Substitutions in a nanobody directed at a DUF3850 protein

The target is a DUF3850 domain-containing protein from Alteromonadaceae: MQSGITRFTQVGDWIFEVKMVRALRVEKYGQPYDAVSTLTANGDNLYIDTQLTRQHNELSREDCMAFYEFARQLEMKQIQYDKLRNGERQSRIVEIVENQRPRAQVHLARVK

The starting nanobody, numbered sequentially along its chain, is: QVQLQESGGGLVQAGGSLRLSCAASERISSIIVIGWYRQAPGKEREFVATITAYGSISYADSVKGRFTISRDNAKNTVYLQMNSLKPEDTAVYYCAAVTFEDGELIYYWGQGTQVTVSS

Folding the sequences together gives this model.
Amino acid sequence: MQSGITRFTQVGDWIFEVKMVRALRVEKYGQPYDAVSTLTANGDNLYIDTQLTRQHNELSREDCMAFYEFARQLEMKQIQYDKLRNGERQSRIVEIVENQRPRAQVHLARVK
Amino acid sequence: QVQLQESGGGLVQAGGSLRLSCAASERISSIIVIGWYRQAPGKEREFVATITAYGSISYADSVKGRFTISRDNAKNTVYLQMNSLKPEDTAVYYCAAVTFEDGELIYYWGQGTQVTVSS
């Protein structure tokens, strides 16, 4: 699968950053969705703020498959989400293993 | 809980081939990501190849063009075909999977299989 999203785009003197993404679980755009999430990119961390409609379900395994794949394509190094446990909000972080590689150096000292 | 069992390691001459298998106790189509890692003596464990639930494949730069990851969902098995093997590929190869259980992303690791490439 080819990446469809460039995180940063320069046009003239402007740099446009993909900062927030709205994710909708819906059969067709424009129809009522049964889940919504806001994804916020903070550096290499993708924070997932989920809001589930229709019966207030927690994130499913299938939801996590989709979010992991999207975060990998966006070249994030990690995903962060919150889990309620015993009434407490607890932060969880998971690494995107495929994106932990160092970038190759492409600039060098001056050539002689 | 996922159990992973590797097989197919061994001793091979440089330039040769091996195929590793990883049998999973659960359906691999429901696993977030599954793949292969390796650890050579005195080095940190490193990523080799992964395949996500949506079929996206990633390779470490050092193995691109030589290694191929694949899966057979009917057999709950992931394979690593290793061609054009080099002495630098000598390592213990581990199968690992990430699952989502009880609101947690959890890593599972196999026991590892030794691959030794002689010059």

All structures and outcomes described here are computed predictions, not measurements, and real binding may differ.

The first candidate carries Y54→F + Y59→F in the nanobody's CDR2. Y54 lies against M65, A66 and E69 on a target helix, while Y59 has no stable contact. The modelled interface deteriorates, and the complex cannot be placed with confidence. The hydroxyl of Y54 may matter, but two hydroxyls are removed at once.

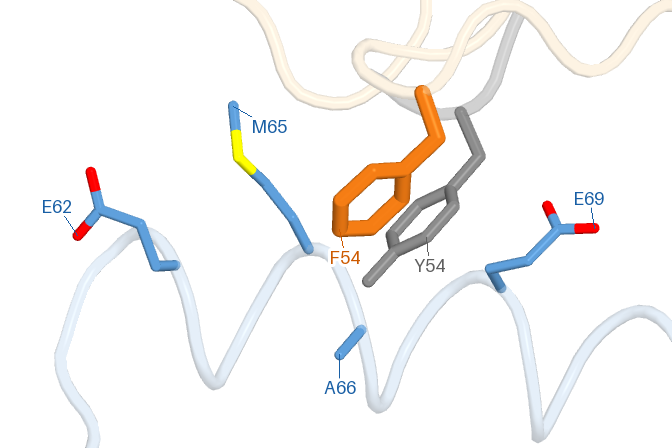
Y54→F near the target's E62, M65, A66 and E69, with the old side chain gray, the new one orange and target residues blue. Each close-up shows one of several predicted models, with close polar atoms joined by dashes; the text follows the consensus of the predictions, so the two can differ.

Again from the starting design comes I32→L + A53→R + Y54→F. I32, in CDR1, rests on the target's C64, M65 and Y68, A53 on M65, and Y54 on M65, A66 and E69. The result is a poorer modelled interface with no reliable pose. All three positions face one helix, and their effects cannot be separated.

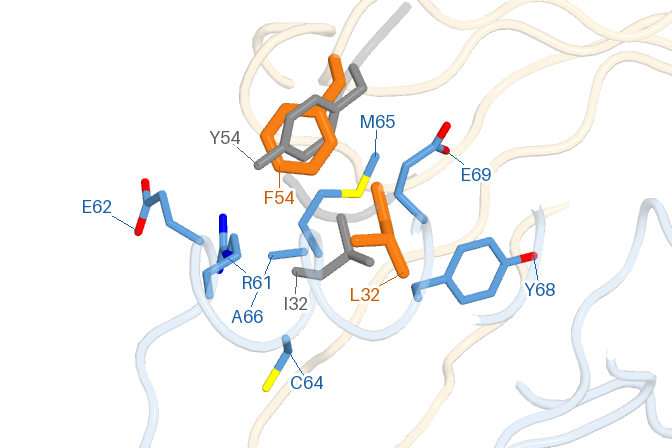
Y54→F and I32→L beside the target's R61, C64, M65, Y68 and E69.

I32→K alone changes the side chain that meets the target's C64, M65 and Y68. The modelled interface deteriorates, leaving the new contacts uncertain. A charged amine is probably costly to bury in this largely nonpolar patch.

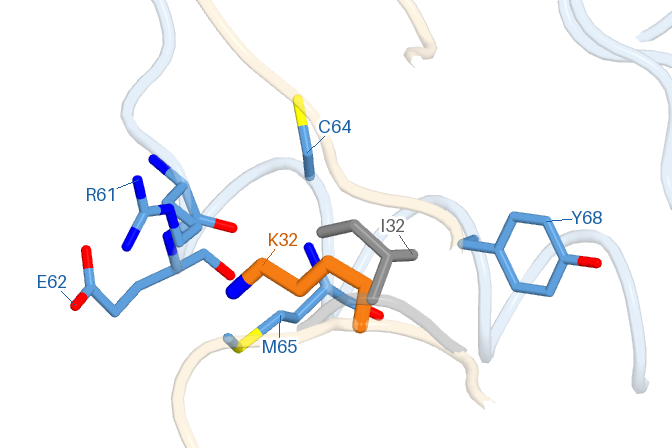
I32→K, laid onto the earlier design's pose, near the target's C64, M65 and Y68.

Y54→G removes the ring that covers the target's M65, A66 and E69. Here the modelled interface deteriorates, and no dependable pose emerges. Glycine offers no side chain for packing and may also loosen the loop.

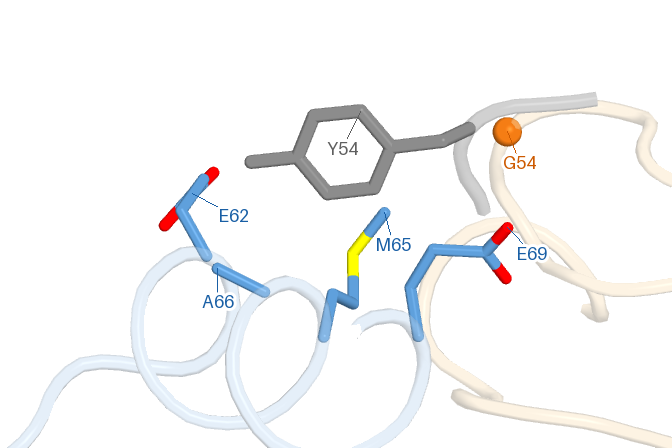
Y54→G opposite the target's E62, M65, A66 and E69.

In S30→D + F100→W, the old serine only grazes the target's R61 and M65, while F100, in CDR3, sits against L59, S60, R61 and C64. The modelled interface improves, making this the best design so far. D30 forms a salt bridge with the target's R61. W100 hydrogen-bonds to the target backbone at L59 and extends its packing to Y81. Tryptophan's larger ring and NH donor plausibly suit this site, although the new charge pair may share the credit.

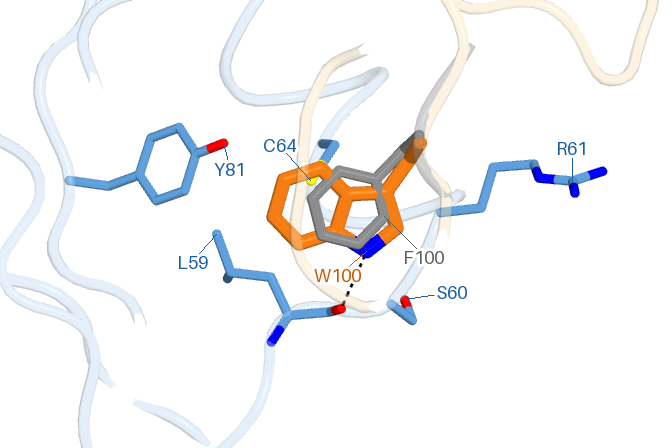
F100→W among the target's L59, S60, R61, C64 and Y81.

With D30 and W100 carried forward, the next candidate is Y54→G + S58→G + L105→S. Y54 covers the target helix, S58 contacts the target's R72 and E98, and L105 leans on its Y81 and V94. The modelled interface deteriorates sharply, with no trustworthy pose. Stripping packing surface from two loops together is the likely cause.

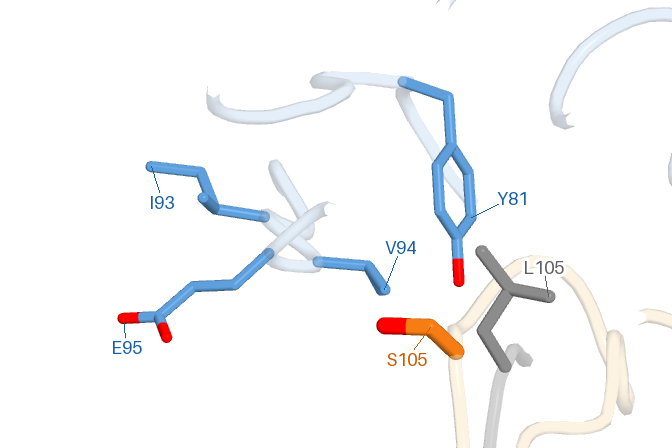
L105→S, laid onto the earlier design's pose, near the target's Y81, I93, V94 and E95.

I32→R puts arginine where isoleucine touches the target's C64, M65 and Y68. A large deterioration of the modelled interface follows, and the nanobody's placement is uncertain. As with lysine, a long, charged side chain seems ill suited to this patch.

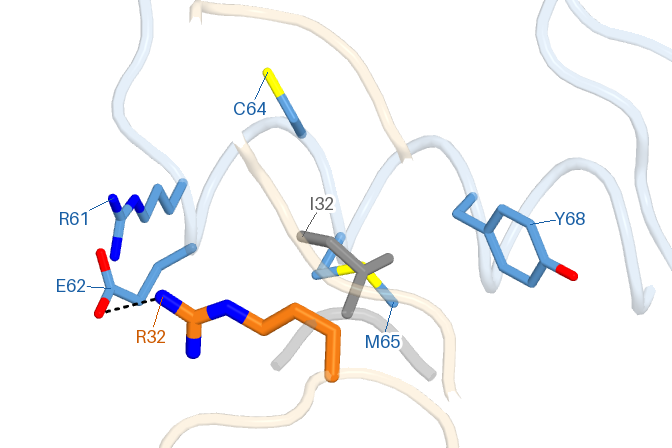
I32→R beside the target's R61, C64, M65 and Y68.

S56→N + W100→Y + E104→R alters S56, which hydrogen-bonds to the target's E69, W100, which spans its L59, R61, C64 and Y81, and E104, which forms salt bridges with its K83 and R92. The modelled interface deteriorates greatly and has no settled pose. Arginine facing two positive residues suggests repulsion, though the other substitutions may contribute.

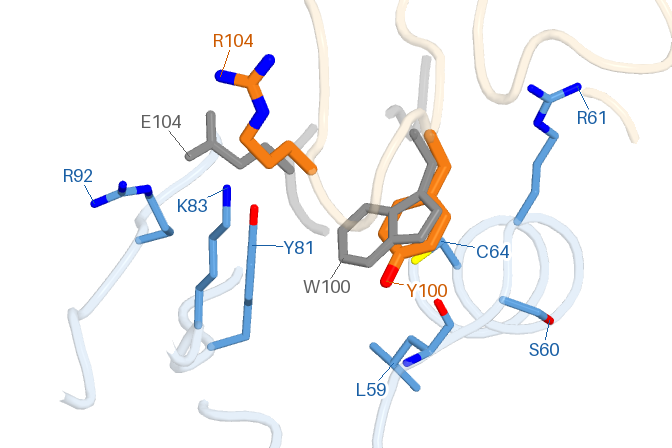
W100→Y and E104→R, laid onto the earlier design's pose, with the target's L59, R61, Y81, K83 and R92.

T52→Y replaces a small CDR2 residue that hydrogen-bonds to the target's E69. The modelled interface deteriorates severely, and no new contacts can be assigned. There is probably too little room for a ring so close to the helix.

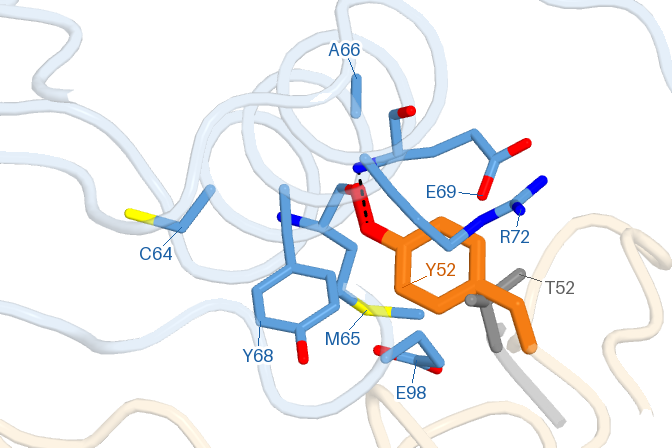
T52→Y near the target's M65, Y68, E69, R72 and E98.

L105→F changes a CDR3 leucine that touches Y81 and V94 on the target's strands and bonds to Y81 through its backbone. The modelled interface improves greatly, and F105 joins the best design so far. The ring keeps those contacts and also reaches the target's C64, apparently filling space between strands and helix. Elsewhere, the nanobody's E26 takes over from D30 in pairing with the target's R61.

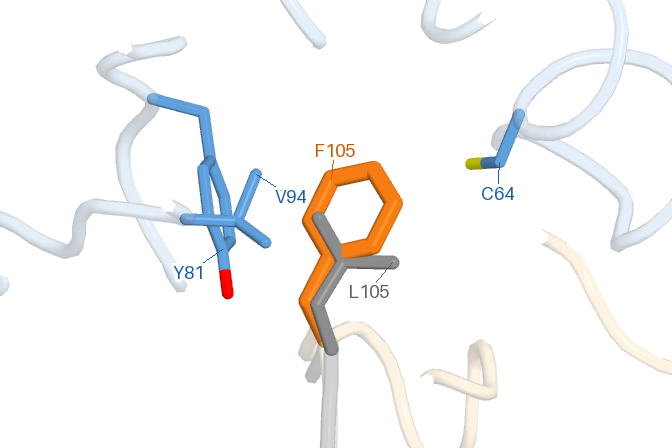
L105→F among the target's C64, Y81 and V94.

On this background comes V33→F + T52→S + W100→Y. V33 and T52 both touch the target's Y68, T52 also bonds to its E69, and W100 lies on its L59, R61, C64 and Y81. The modelled interface deteriorates steeply, with no reliable placement. Crowding at position 33 or lost packing at the other two could be responsible.

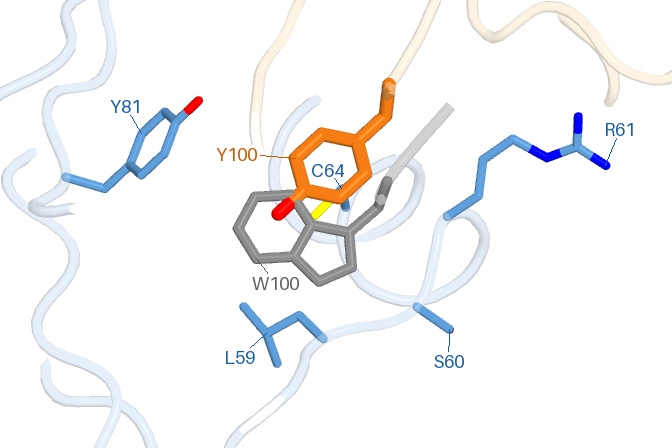
W100→Y beside the target's L59, S60, R61, C64 and Y81.

V33→W + S56→W enlarges V33, which meets the target's Y68, and S56, which hydrogen-bonds to its E69 and R72. The modelled interface deteriorates. W33 adds contact with the target's V97 and W56 with its Q2, but the nanobody's T52 loses its hold on Y68 and E69. The bulky rings may prevent CDR2 from seating closely.

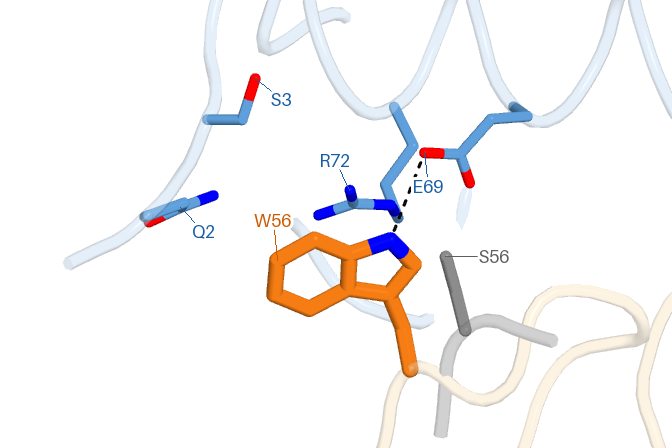
S56→W near the target's Q2, S3, E69 and R72.

I32→V + Y54→D returns to the target helix, where I32 touches C64, M65 and Y68, and Y54 touches M65, A66 and E69. The deterioration of the modelled interface is large. V32 no longer reaches the target's C64, and D54 makes no lasting contact. Both lose packing, and the target's E69 may also repel the aspartate.

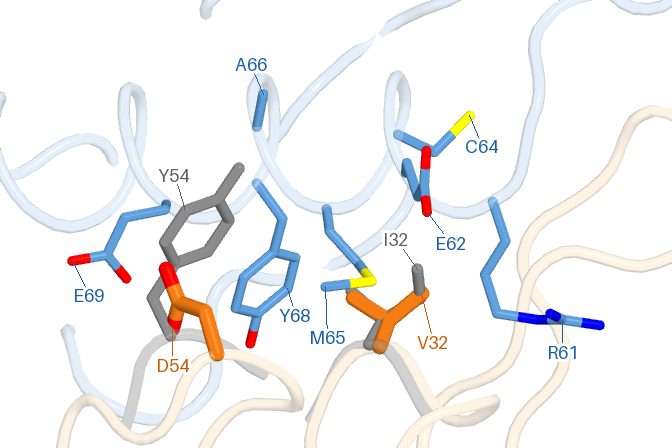
I32→V and Y54→D along the target's C64, M65, A66, Y68 and E69.

In S56→Y + E101→M, the old serine bonds to the target's E69 and R72, while E101 merely brushes its R61. The modelled interface deteriorates. Y56 lies against the target's M1, E69 and R72 without those hydrogen bonds, and M101 finds no steady partner. Packing may be a poor exchange for serine's polar contacts, though the lost negative charge could also count.

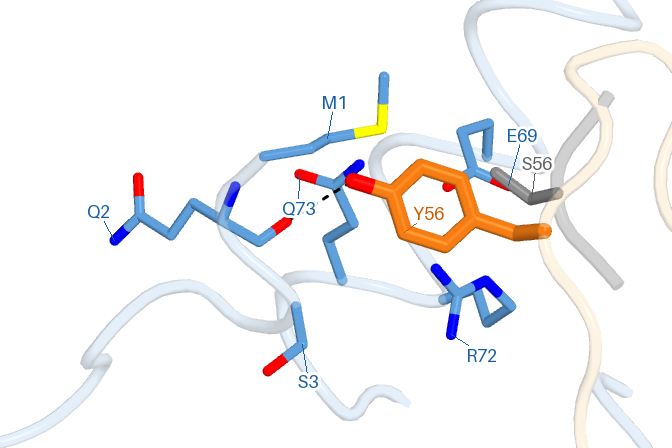
S56→Y beside the target's M1, Q2, E69 and R72.

A53→S + W100→Y changes A53, next to the target's M65, and W100, which bonds to the target backbone at L59 and touches R61, C64 and Y81. This pair makes the modelled interface deteriorate. S53 still meets M65, and Y100 keeps similar packing but lacks the bond to L59. That loss is a plausible cause, although the serine's effect is not isolated.

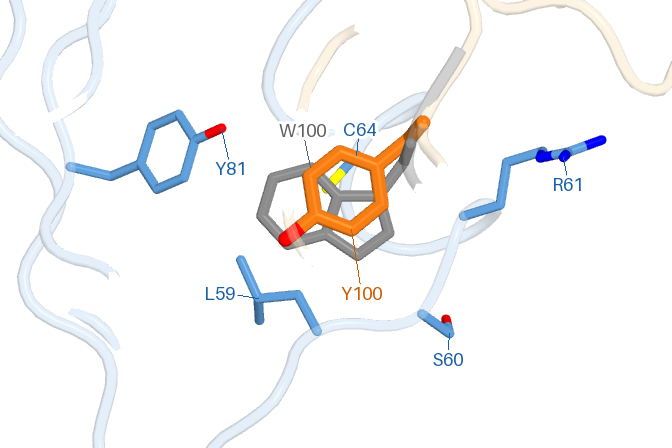
W100→Y with the target's L59, S60, R61, C64 and Y81.

F105→W enlarges the ring lying against the target's C64, Y81 and V94. The modelled interface deteriorates markedly, even though W105 keeps these partners and adds the target's Y68 and I79. The nanobody's T52, W100 and Y107 each lose a contact, suggesting that tryptophan overfills a space that phenylalanine fits and leucine underfills.

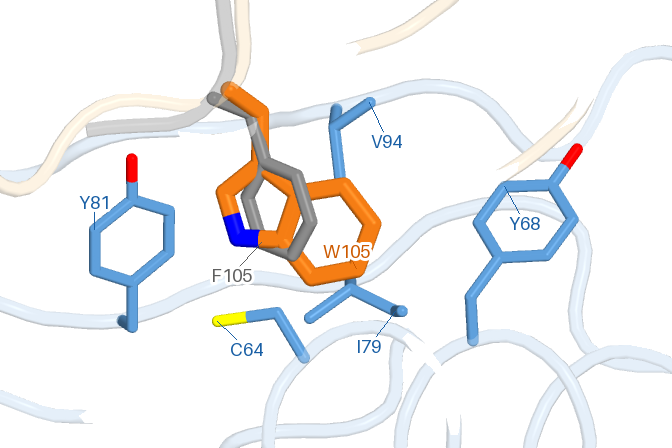
F105→W among the target's C64, Y68, I79, Y81 and V94.

S56→V + S58→R + Y107→I involves S56, bonded to the target's E69 and R72, S58, against its E98, and Y107, which touches its V94 and bonds to the backbone of its E95. The modelled interface deteriorates sharply. V56 and I107 lack the old hydrogen bonds. R58 gains one to the target's N99 but sits near the like charge of its R72. Lost bonds and repulsion probably combine.

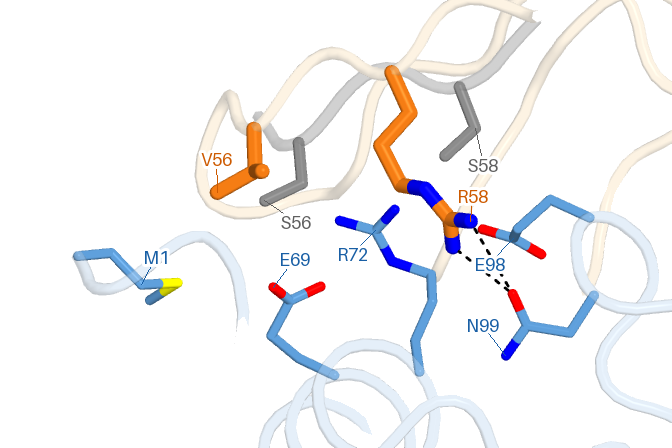
S58→R and S56→V near the target's E69, R72, E98 and N99.

In S29→N + V98→L + I106→T, S29 only skims the target's M65, V98 hardly reaches its V94, and I106 has no stable contact. The modelled interface improves, and all three substitutions enter the best design so far. L98 now rests against the target's Y68 and V94, while N29 and T106 add no contacts. Leucine's longer reach is the likeliest explanation, though it is not tested alone.

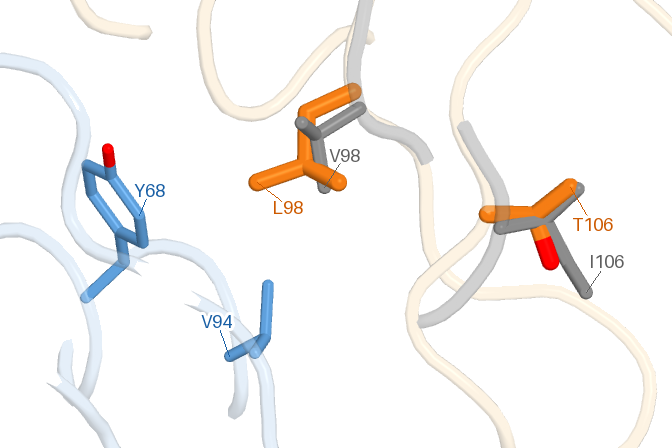
V98→L and I106→T with the target's Y68 and V94.

From that design comes N29→S + V33→P + W100→Y. N29 grazes the target's M65, V33 touches its Y68, and W100 engages its L59, R61, C64 and Y81. The modelled interface deteriorates greatly. S29 has no steady contact, P33 still meets the target's Y68, and Y100 loses both L59 and Y81. The smaller ring probably anchors CDR3 less well, and proline may strain the backbone.

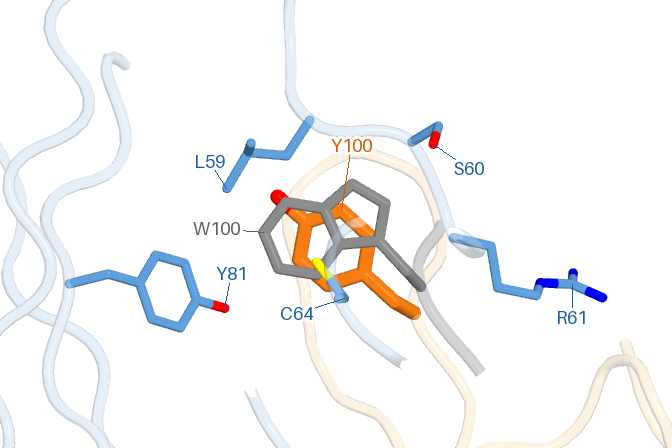
W100→Y near the target's L59, S60, R61, C64 and Y81.

The best design overall carries S29→N + S30→D + V98→L + F100→W + L105→F + I106→T, and its modelled interface is confident and greatly improved over the start: QVQLQESGGGLVQAGGSLRLSCAASERINDIIVIGWYRQAPGKEREFVATITAYGSISYADSVKGRFTISRDNAKNTVYLQMNSLKPEDTAVYYCAALTWEDGEFTYYWGQGTQVTVSS

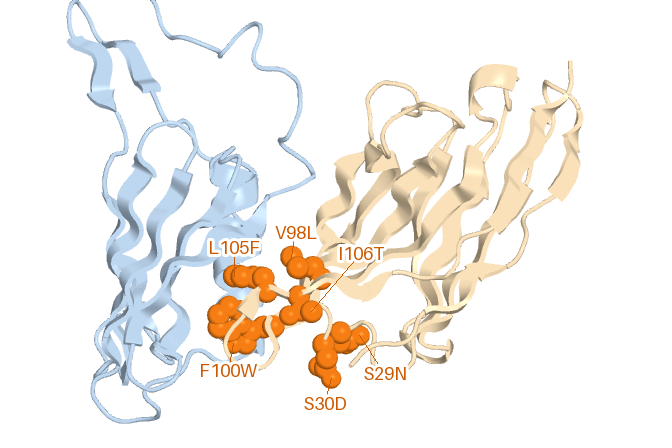
The whole final complex, with the target pale blue, the nanobody pale orange and side chains that differ from the start as orange spheres.

The predictions favor a binder that fills the nonpolar surface formed by the target's C64, M65, Y68, Y81 and V94 with side chains of well-matched size. In CDR3, the clearest preference is for phenylalanine at 105, over both leucine and tryptophan. Tryptophan at 100, with its hydrogen bond to the target's L59, and leucine at 98 also appear favorable, though each arrives with other substitutions. Along the target helix, the favored binder residues are a nonpolar isoleucine at 32, a compact valine at 33 and an aromatic tyrosine at 54.

Around this core, the predictions favor small hydroxyl-bearing residues at binder positions 52 and 56, facing the target's E69 and, for 56, R72. The best design also sets acidic residues against the target's R61, K83 and R92. The changes to avoid are positive charge at 32, loss of the ring at 54, and excess bulk at 52 or 105. On the less direct evidence of combined substitutions, tyrosine at 100, large rings at 33 or 56, and arginine at 58 or 104 are also disfavored.